# Fitting a nanobody to a DUF7793 protein

A surface that mixes greasy side chains, charges and exposed backbone asks several things of a binder at once. Hydrophobic patches need covering, while any polar group that loses its water needs a new partner. This site, on a DUF7793 domain-containing protein from Oceanospirillales, posed that problem across helices, strands and a charged C-terminal stretch.

Target sequence, possibly one domain of the protein: MLVPTGSERTVTIEPRLWMGEDGIMRVDYGLHAHITLEAVREVAQRAYQLCPRPHLALVMGQRVAKVDTDALRFLQGEEYQRISVAVAVMTRTPLEKFLMRMYSTLHPPTYPVRGFTDEEEALRWLRGHGSLQEE

Starting nanobody (VHH): QVQLVESGGGLVQAGGSLRLSCAASGSIFSFNFMGWYRQAPGKQRELVAAIYGPDRKRYADSVKGRFTLSRDNAKNTVYLQMNSLKPEDTAVYYCNVDRGDDYWGQGTQVTVSS

Here is the predicted structure of the unmutated complex.
């Protein structure tokens, strides 16, 4: 039986990154992640090490606890945009998808970012962008 | 709300040229994704050319070197210059803007005769 033992539960989880066989970078923040500026900088550096060219990314995380404002600002900045063609973000609910859509409308990054509740739909969307090549 | 209007389609002989326009209400092209999709009869809609943010342009292999994107921010308009057109380029061409939500025009028909 998995029962929480108290209010002192704190989990620091390092994101997992890997390049899939389909050419799509996976970024998994795990369960209940606190997404800090330091975390997204590490993700960007590791993603660049795995693929130094702009690439497609599928970002995952279950029940994300918090995303810091400076982390969001970094994800909209030149450093992350330099390595990104398109980013699909797995969301758990239509409400999360809607909130992400509103945020992106108000603070548009220069690369496509979209929330999905269905992984196959997310991958199909990413593959559409992957069919194009740099001039 | 954003409205997109495509124009510039028509009938042209193989080897000819057309310039498509996508005009938007509001100033949404400066830092947004904008893509040109096409759909031939009986086929799925496919992305063929796109501007990613201010100046990164990407093209499908089938159109690379023949199609060129450009932007006029003063007119809120993106252009697709289509040269060396082939019969297989025949399709309805749609403008798409992805800014948190999908915005689509009604499409413009391009027909290339042999």
């Amino acid at each position: 039986m998995l029962v929480p033992t108290g209010s002192e539960r704190t989990v620091t989880i390092e994101p997992r990154l890997w390049m899939g066989e389909d050419g799509i970078m996976r970024v998994d923040y795990g369960l209940h992640a606190h997404i800090t500026l330091e975390a997204v900088r590490e993700v960007a550096q590791r993603a660049y090490q795995l693929c130094p060219r702009p690439h497609l990314a599928l970002v995952m995380g279950q029940r994300v606890a918090k995303v810091d404002t400076d982390a969001l600002r970094f994800l909209q900045g030149e450093e992350y945009q330099r390595i990104s063609v398109a980013v699909a973000v797995m969301t758990r609910t239509p409400l999360e998808k809607f909130l992400m859509r509103m945020y992106s409308t108000l603070h548009p990054p220069t690369y496509p970012v979209r929330g999905f509740t269905d992984e196959e739909e997310a991958l199909r969307w990413l593959r559409g962008h992957g069919s194009l090549q740099e001039e | 709300q954003v409205q997109l209007v495509e124009s510039g389609g028509g009938l042209v002989q193989a080897g000819g040229s057309l310039r498509l326009s996508c005009a938007a209400s509001g100033s949404i092209f400066s830092f947004n994704f904008m893509g040109w999709y096409r759909q031939a009869p009986g086929k799925q809609r496919e992305l063929v050319a796109a501007i990613y943010g201010p100046d990164r342009k990407r093209y499908a292999d089938s159109v690379k070197g023949r199609f060129t994107l450009s932007r006029d921010n003063a007119k809120n308009t993106v252009y697709l210059q289509m040269n060396s057109l082939k019969p297989e380029d025949t399709a309805v061409y749609y403008c798409n803007v992805d800014r948190g939500d999908d915005y689509w025009g009604q499409g413009t028909q391009v027909t290339v005769s042999s």

Every structure here was computed, and every gain, loss or tie was an estimate rather than a measurement. Numbering runs sequentially along each chain, without an antibody scheme.

Initially, the nanobody's CDR2 lay against the target's Val85, Thr110, Pro112 and the stretch from His129 to Glu135. CDR1 helped cover Thr110 and Pro112, while acidic CDR3 residues paired with the target's Arg101 and Arg114. Each candidate was built on the best design so far, and mutations always refer to the binder.

## A50W and G53D

In CDR2, Ala50 grazed the target's Leu132, and Gly53 shared a backbone hydrogen bond with target Thr110. The candidate was predicted to be a large regression from the starting design.

No reliable pose emerged. A bulky indole or a new carboxylate may have lacked room, but the two effects could not be separated.

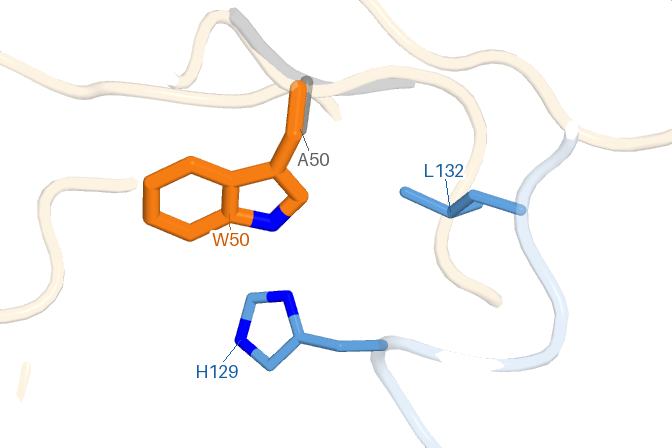
A50W near target His129 and Leu132, with the old side chain gray, the new one orange and target residues blue. In every panel, a dashed line is a polar contact in that particular model; the discussion ignores those that don't recur across predictions.

## P54F and G100D

Pro54 in CDR2 rested on the target's Thr110, while Gly100 in CDR3 brushed target Arg101, Ser104 and Thr105. Predicted affinity was higher, and both mutations were carried forward.

Phe54 found no stable partner in this model, but Asp100 hydrogen-bonded to the target's Gly115 backbone. The binder's Asp98 gained hydrogen bonds to target Trp125 and His129, although its Asp101 lost the salt bridge to target Arg101. A better-seated CDR3 might explain the gain, but neither mutation was tested alone.

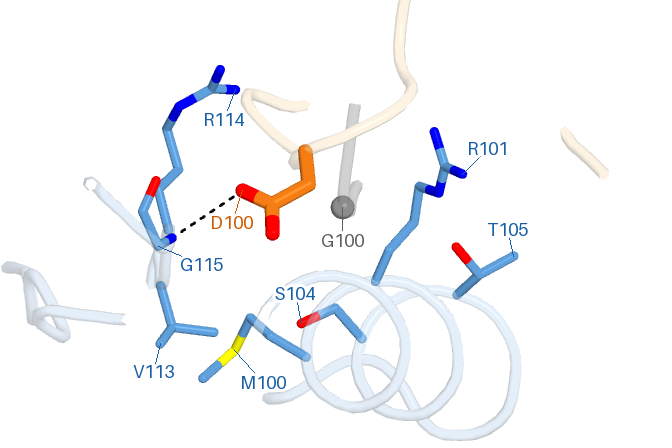
G100D among target Arg101, Ser104, Thr105, Arg114 and Gly115.

## Y59T and D98H

Tyr59 in CDR2 bonded backbone to backbone with target Gln133 and leaned on Glu135. Asp98 formed a salt bridge with target Arg114 and hydrogen bonds with Trp125 and His129. The computed call was far worse.

Thr59 preserved the tyrosine's contacts. His98 exchanged the aspartate's network for packing on target Pro112 and a hydrogen bond to the Val113 backbone. That made position 98 the likelier culprit, perhaps because a ring fitted poorly there.

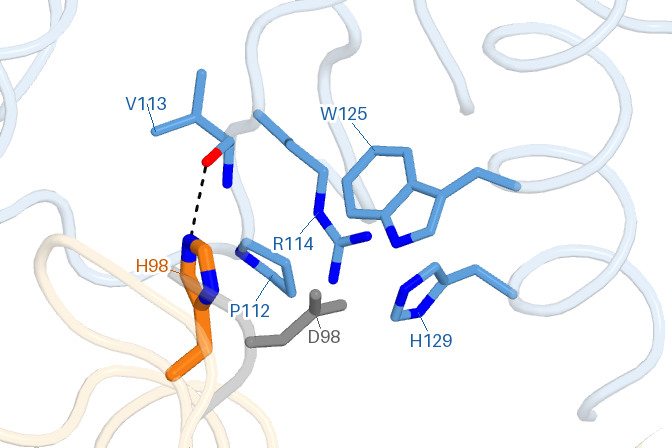
D98H beside target Pro112, Val113, Arg114, Trp125 and His129.

## R58Y and D98R

Arg58 in CDR2 lay against target Val85 and Leu132 through Glu134, hydrogen-bonded to the His129 and Leu132 backbone, and formed a salt bridge with Glu134. Asp98 paired with target Arg114. Modelling showed a steep regression from the best design so far.

The candidate had no dependable pose. Both salt bridges were chemically ruled out, and Arg98 would probably have faced another positive charge.

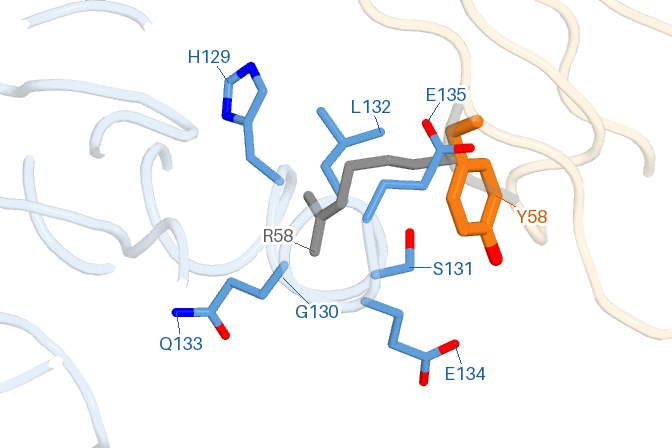
R58Y alongside the target stretch from His129 to Glu135.

## F33M and R58F

Phe33 in CDR1 covered target Pro112 and His129, while Arg58 gripped the C-terminal stretch. Affinity was predicted to be much lower.

Met33 reached only Pro112. Phe58 retained the arginine's packing but lost its hydrogen bonds and salt bridge, suggesting that bulk could not replace a guanidinium group. The missing ring at 33 may also have contributed.

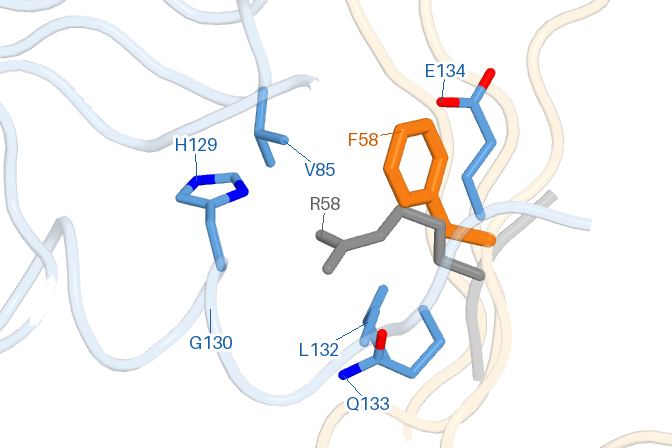
R58F with target Val85, His129, Leu132, Gln133 and Glu134.

## F31H

By now, Phe31 in CDR1 only skimmed the target's Thr110. The prediction showed essentially no difference, and the mutation was not kept.

His31 made equally light contact, so this position probably contributed little. Elsewhere, the binder's Phe54 settled against target Glu78 and Gln81, while its Arg56 stopped packing on Glu134.

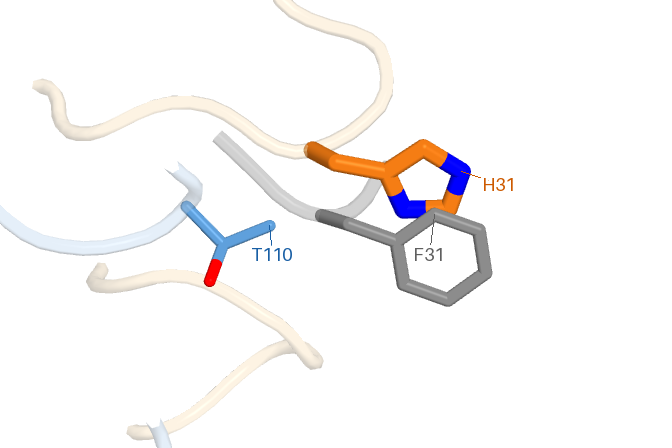
F31H next to target Thr110.

## Y52N and Y59W

Tyr52 in CDR2 packed against target Val85, Pro112 and His129, and hydrogen-bonded to that histidine. Tyr59 contacted target Gln133 and Glu135. The pair was a predicted regression from the best design so far.

Trp59 kept the same contacts, whereas Asn52 merely grazed target Gln81 and Thr110. The binder's Arg56 and Lys57 also lost hydrogen bonds to the target backbone. Asparagine was probably too small and polar to cover the tyrosine's patch.

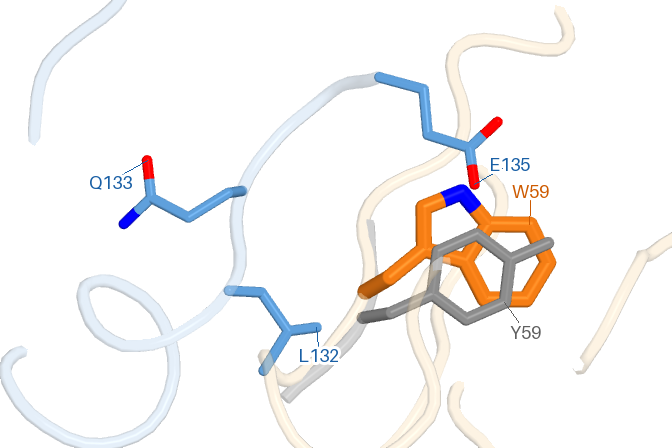
Y59W beside target Leu132, Gln133 and Glu135.

## Y52L

This candidate changed only Tyr52, the ring over target Val85, Pro112 and His129. Computed affinity was far lower.

Leu52 packed on target Gln81 and Tyr111 instead. New framework contacts appeared, but Arg56 and Lys57 in the binder again lost hydrogen bonds. Hydrophobicity alone seemed insufficient: the tyrosine's reach and flat shape may have held CDR2 in register.

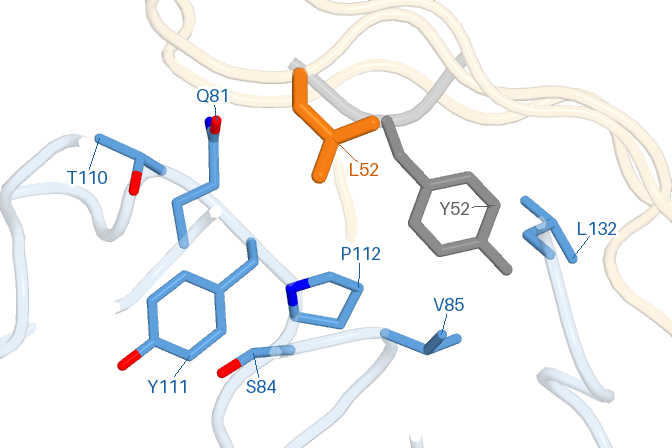
Y52L amid target Gln81, Val85, Tyr111 and Pro112.

## F31P and R56N

Phe31 lightly touched target Thr110. Arg56 in CDR2 hydrogen-bonded to the target's Ser84 backbone and lay against Glu134. The modelled call was about even, and neither mutation was kept.

Pro31 packed on Thr110, while Asn56 hardly reached Glu134. The binder's Arg58 lost its hydrogen bonds to the target backbone, and its Tyr52 gained contact with Leu132. Gains may have offset losses, or these polar contacts mattered less than they appeared to.

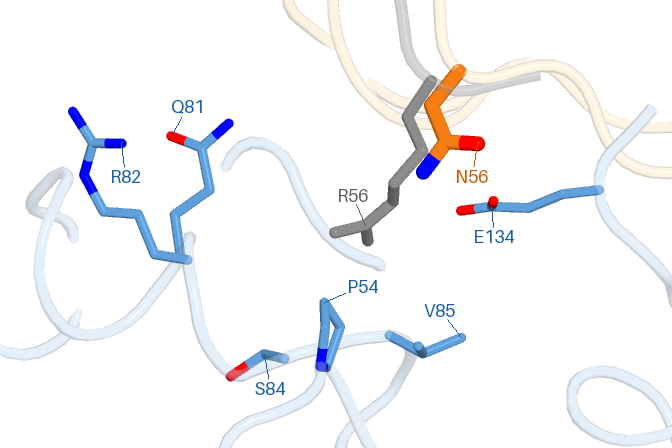
R56N near target Gln81, Ser84, Val85 and Glu134.

## N32D and Y52L

Asn32 in CDR1 hydrogen-bonded to the target's Pro109 backbone, and Tyr52 still covered its patch. The prediction was a major regression from the best design so far.

No convincing pose was found. Aspartate lacks the amide needed to donate to a backbone carbonyl, but Y52L had already been very costly alone, leaving the effect of N32D unclear.

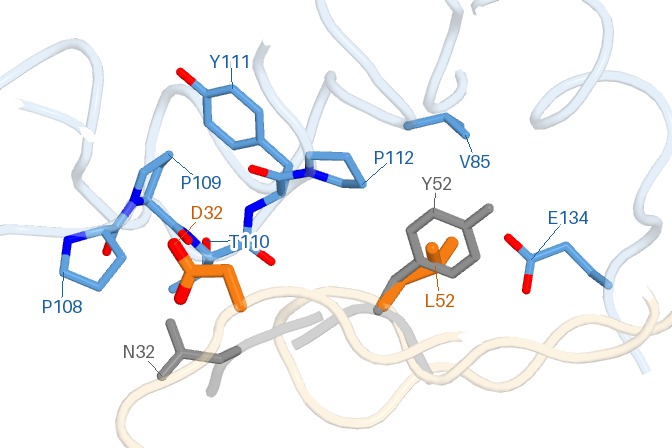
Y52L and N32D laid onto the earlier design's pose, near target Val85 and Pro108 through Pro112.

## D98T

Asp98 held its salt bridge to target Arg114 and its hydrogen bonds to Trp125 and His129. With threonine there, predicted affinity was higher, and the mutation was carried forward.

Thr98 nestled against target Pro112 and Trp125. The binder's Phe33 and Tyr52 gained packing on target Tyr111, and its Gly53 backbone bonded to Gln81, although Tyr52 let go of His129. A compact, neutral residue may have been cheaper to bury than a carboxylate, so the salt bridge proved dispensable in the model.

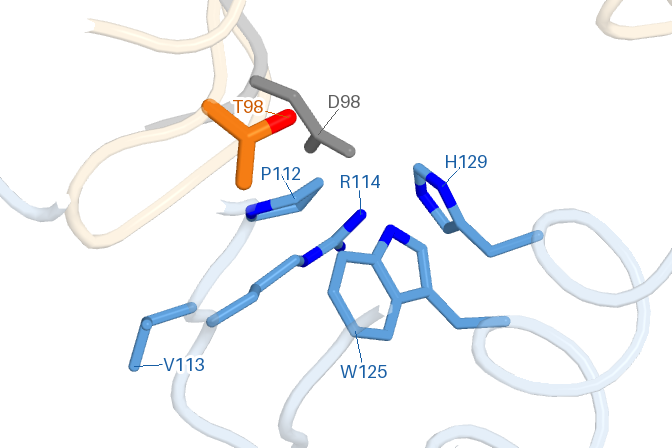
D98T with target Pro112, Arg114, Trp125 and His129.

## F33L

Phe33 now spanned target Tyr111, Pro112 and His129. The computed verdict on leucine was much worse.

Leu33 shifted toward target Pro109, Thr110 and Tyr111, leaving Pro112. The binder's Gly53 and Arg56 lost their hydrogen bonds to target Gln81, and Arg56 also released Ser84. Together with the methionine candidate, this suggested a preference for an aromatic ring.

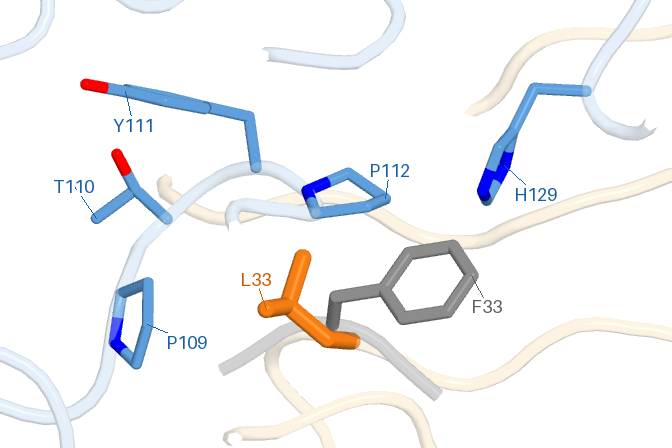
F33L beside target Pro109 through Pro112 and His129.

## R99Y and D102G

In CDR3, Arg99 hydrogen-bonded to the target's Ser104 backbone. Asp102 formed a salt bridge with target Arg114 and a hydrogen bond with Trp125. This candidate was a predicted step back from the best design so far.

Tyr99 packed on target Pro112 and bonded through its backbone to Trp125, while Gly102 made no lasting contact. The binder's Phe33 and Tyr52 both left target Tyr111. Either the lost charge pair or the rearranged packing could have been responsible.

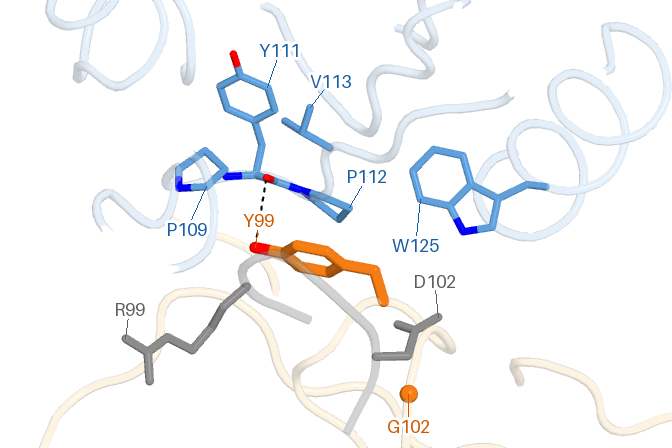
R99Y and D102G, with the old binder laid onto the new pose, near target Tyr111, Pro112 and Trp125.

## F54P and D102E

Phe54 had by now settled against target Gly77, Glu78, Gln81 and Thr110, while Asp102 engaged Arg114 and Trp125. Modelled affinity was much lower.

The restored Pro54 only brushed Gln81. Glu102 kept the salt bridge but lost the packing on Arg114 and the bond to Trp125. Both changes plausibly hurt, one by uncovering surface and the other by displacing a carboxylate.

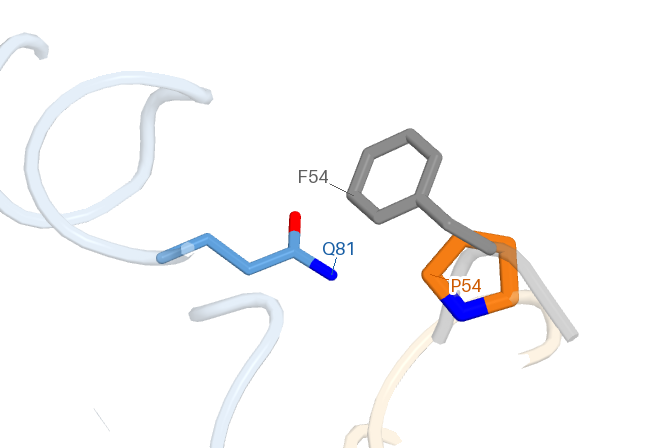
F54P near target Gln81, with the old binder laid onto the new pose.

## T98I

Thr98 sat against target Pro112 and Trp125. The predicted call for isoleucine was far worse.

Ile98 retained only Pro112, and the binder's Asp102 lost its salt bridge to Arg114 and hydrogen bond to Trp125. Isoleucine is branched like threonine, but larger and without a hydroxyl. Given the histidine and arginine candidates too, this spot seemed to suit small, polar side chains.

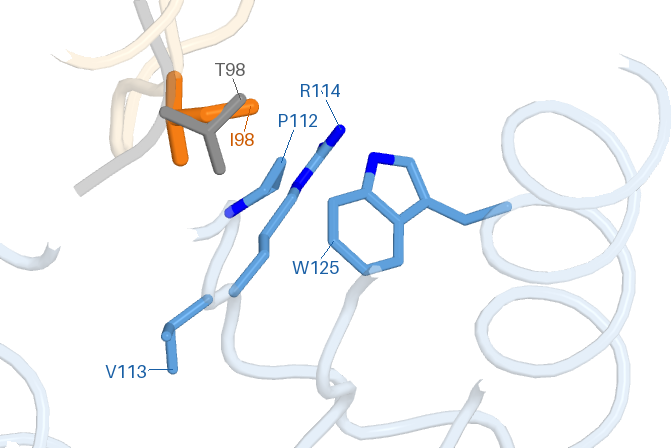
T98I among target Pro112, Val113, Arg114 and Trp125.

## S30Y and F33Y

In CDR1, Ser30 had no consistent target contact, while Phe33 covered target Tyr111, Pro112 and His129. The candidate was a predicted improvement on the best design so far, and both mutations were kept.

Tyr30 grazed target Pro108, and Tyr33 stayed on Tyr111 and Pro112. The binder's Asn32 gained a hydrogen bond to the Pro108 backbone and packing on Thr110, while its Arg99 reached Pro109. CDR1 may have fitted this proline-rich loop more closely, though neither tyrosine could be credited alone.

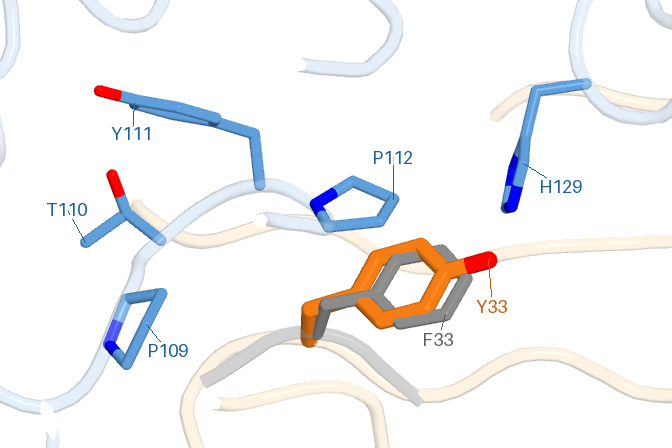
F33Y beside target Pro109 through Pro112 and His129.

## The resulting design

That candidate was the overall best, carrying S30Y, F33Y, P54F, D98T and G100D. It was predicted to bind far better than the start, with a confidently modelled interface.

Final sequence: QVQLVESGGGLVQAGGSLRLSCAASGSIFYFNYMGWYRQAPGKQRELVAAIYGFDRKRYADSVKGRFTLSRDNAKNTVYLQMNSLKPEDTAVYYCNVTRDDDYWGQGTQVTVSS

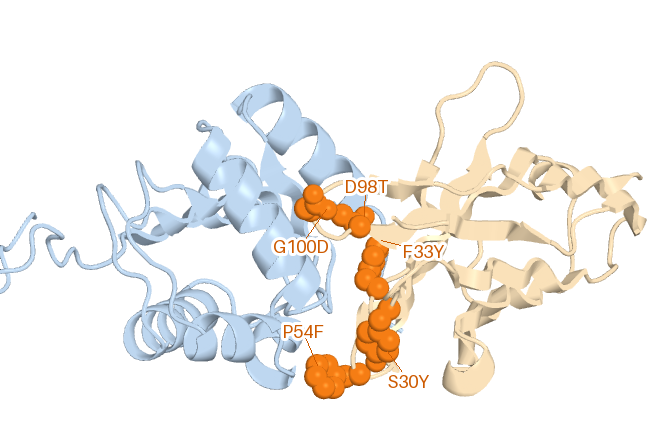
The whole final complex, with the target pale blue, the binder pale orange and side chains that differ from the start as orange spheres.

## What this target wants

The predictions favored an aromatic core: tyrosine or phenylalanine at binder position 33 over target Tyr111 and Pro112, Tyr52 reaching Val85 as well, and Phe54 against Gly77, Glu78 and Gln81. Position 98 did best with a small, neutral, polar threonine beside target Pro112 and Trp125.

Around that core, they favored complementary charges. The binder's Arg58 paired with target Glu134, its Asp100 with Arg101, and its Asp101 and Asp102 with Arg114, although none of these pairs was tested in isolation. Binder Asn32, Gly53, Lys57 and Tyr59 secured exposed target backbone. Position 31 appeared tolerant, as did 56 with less certainty.

The models argued most directly against leucine at 33 or 52 and isoleucine at 98. Paired mutations also cautioned against aromatics at 58, histidine or arginine at 98, glycine or glutamate at 102, and crowding positions 50 and 53.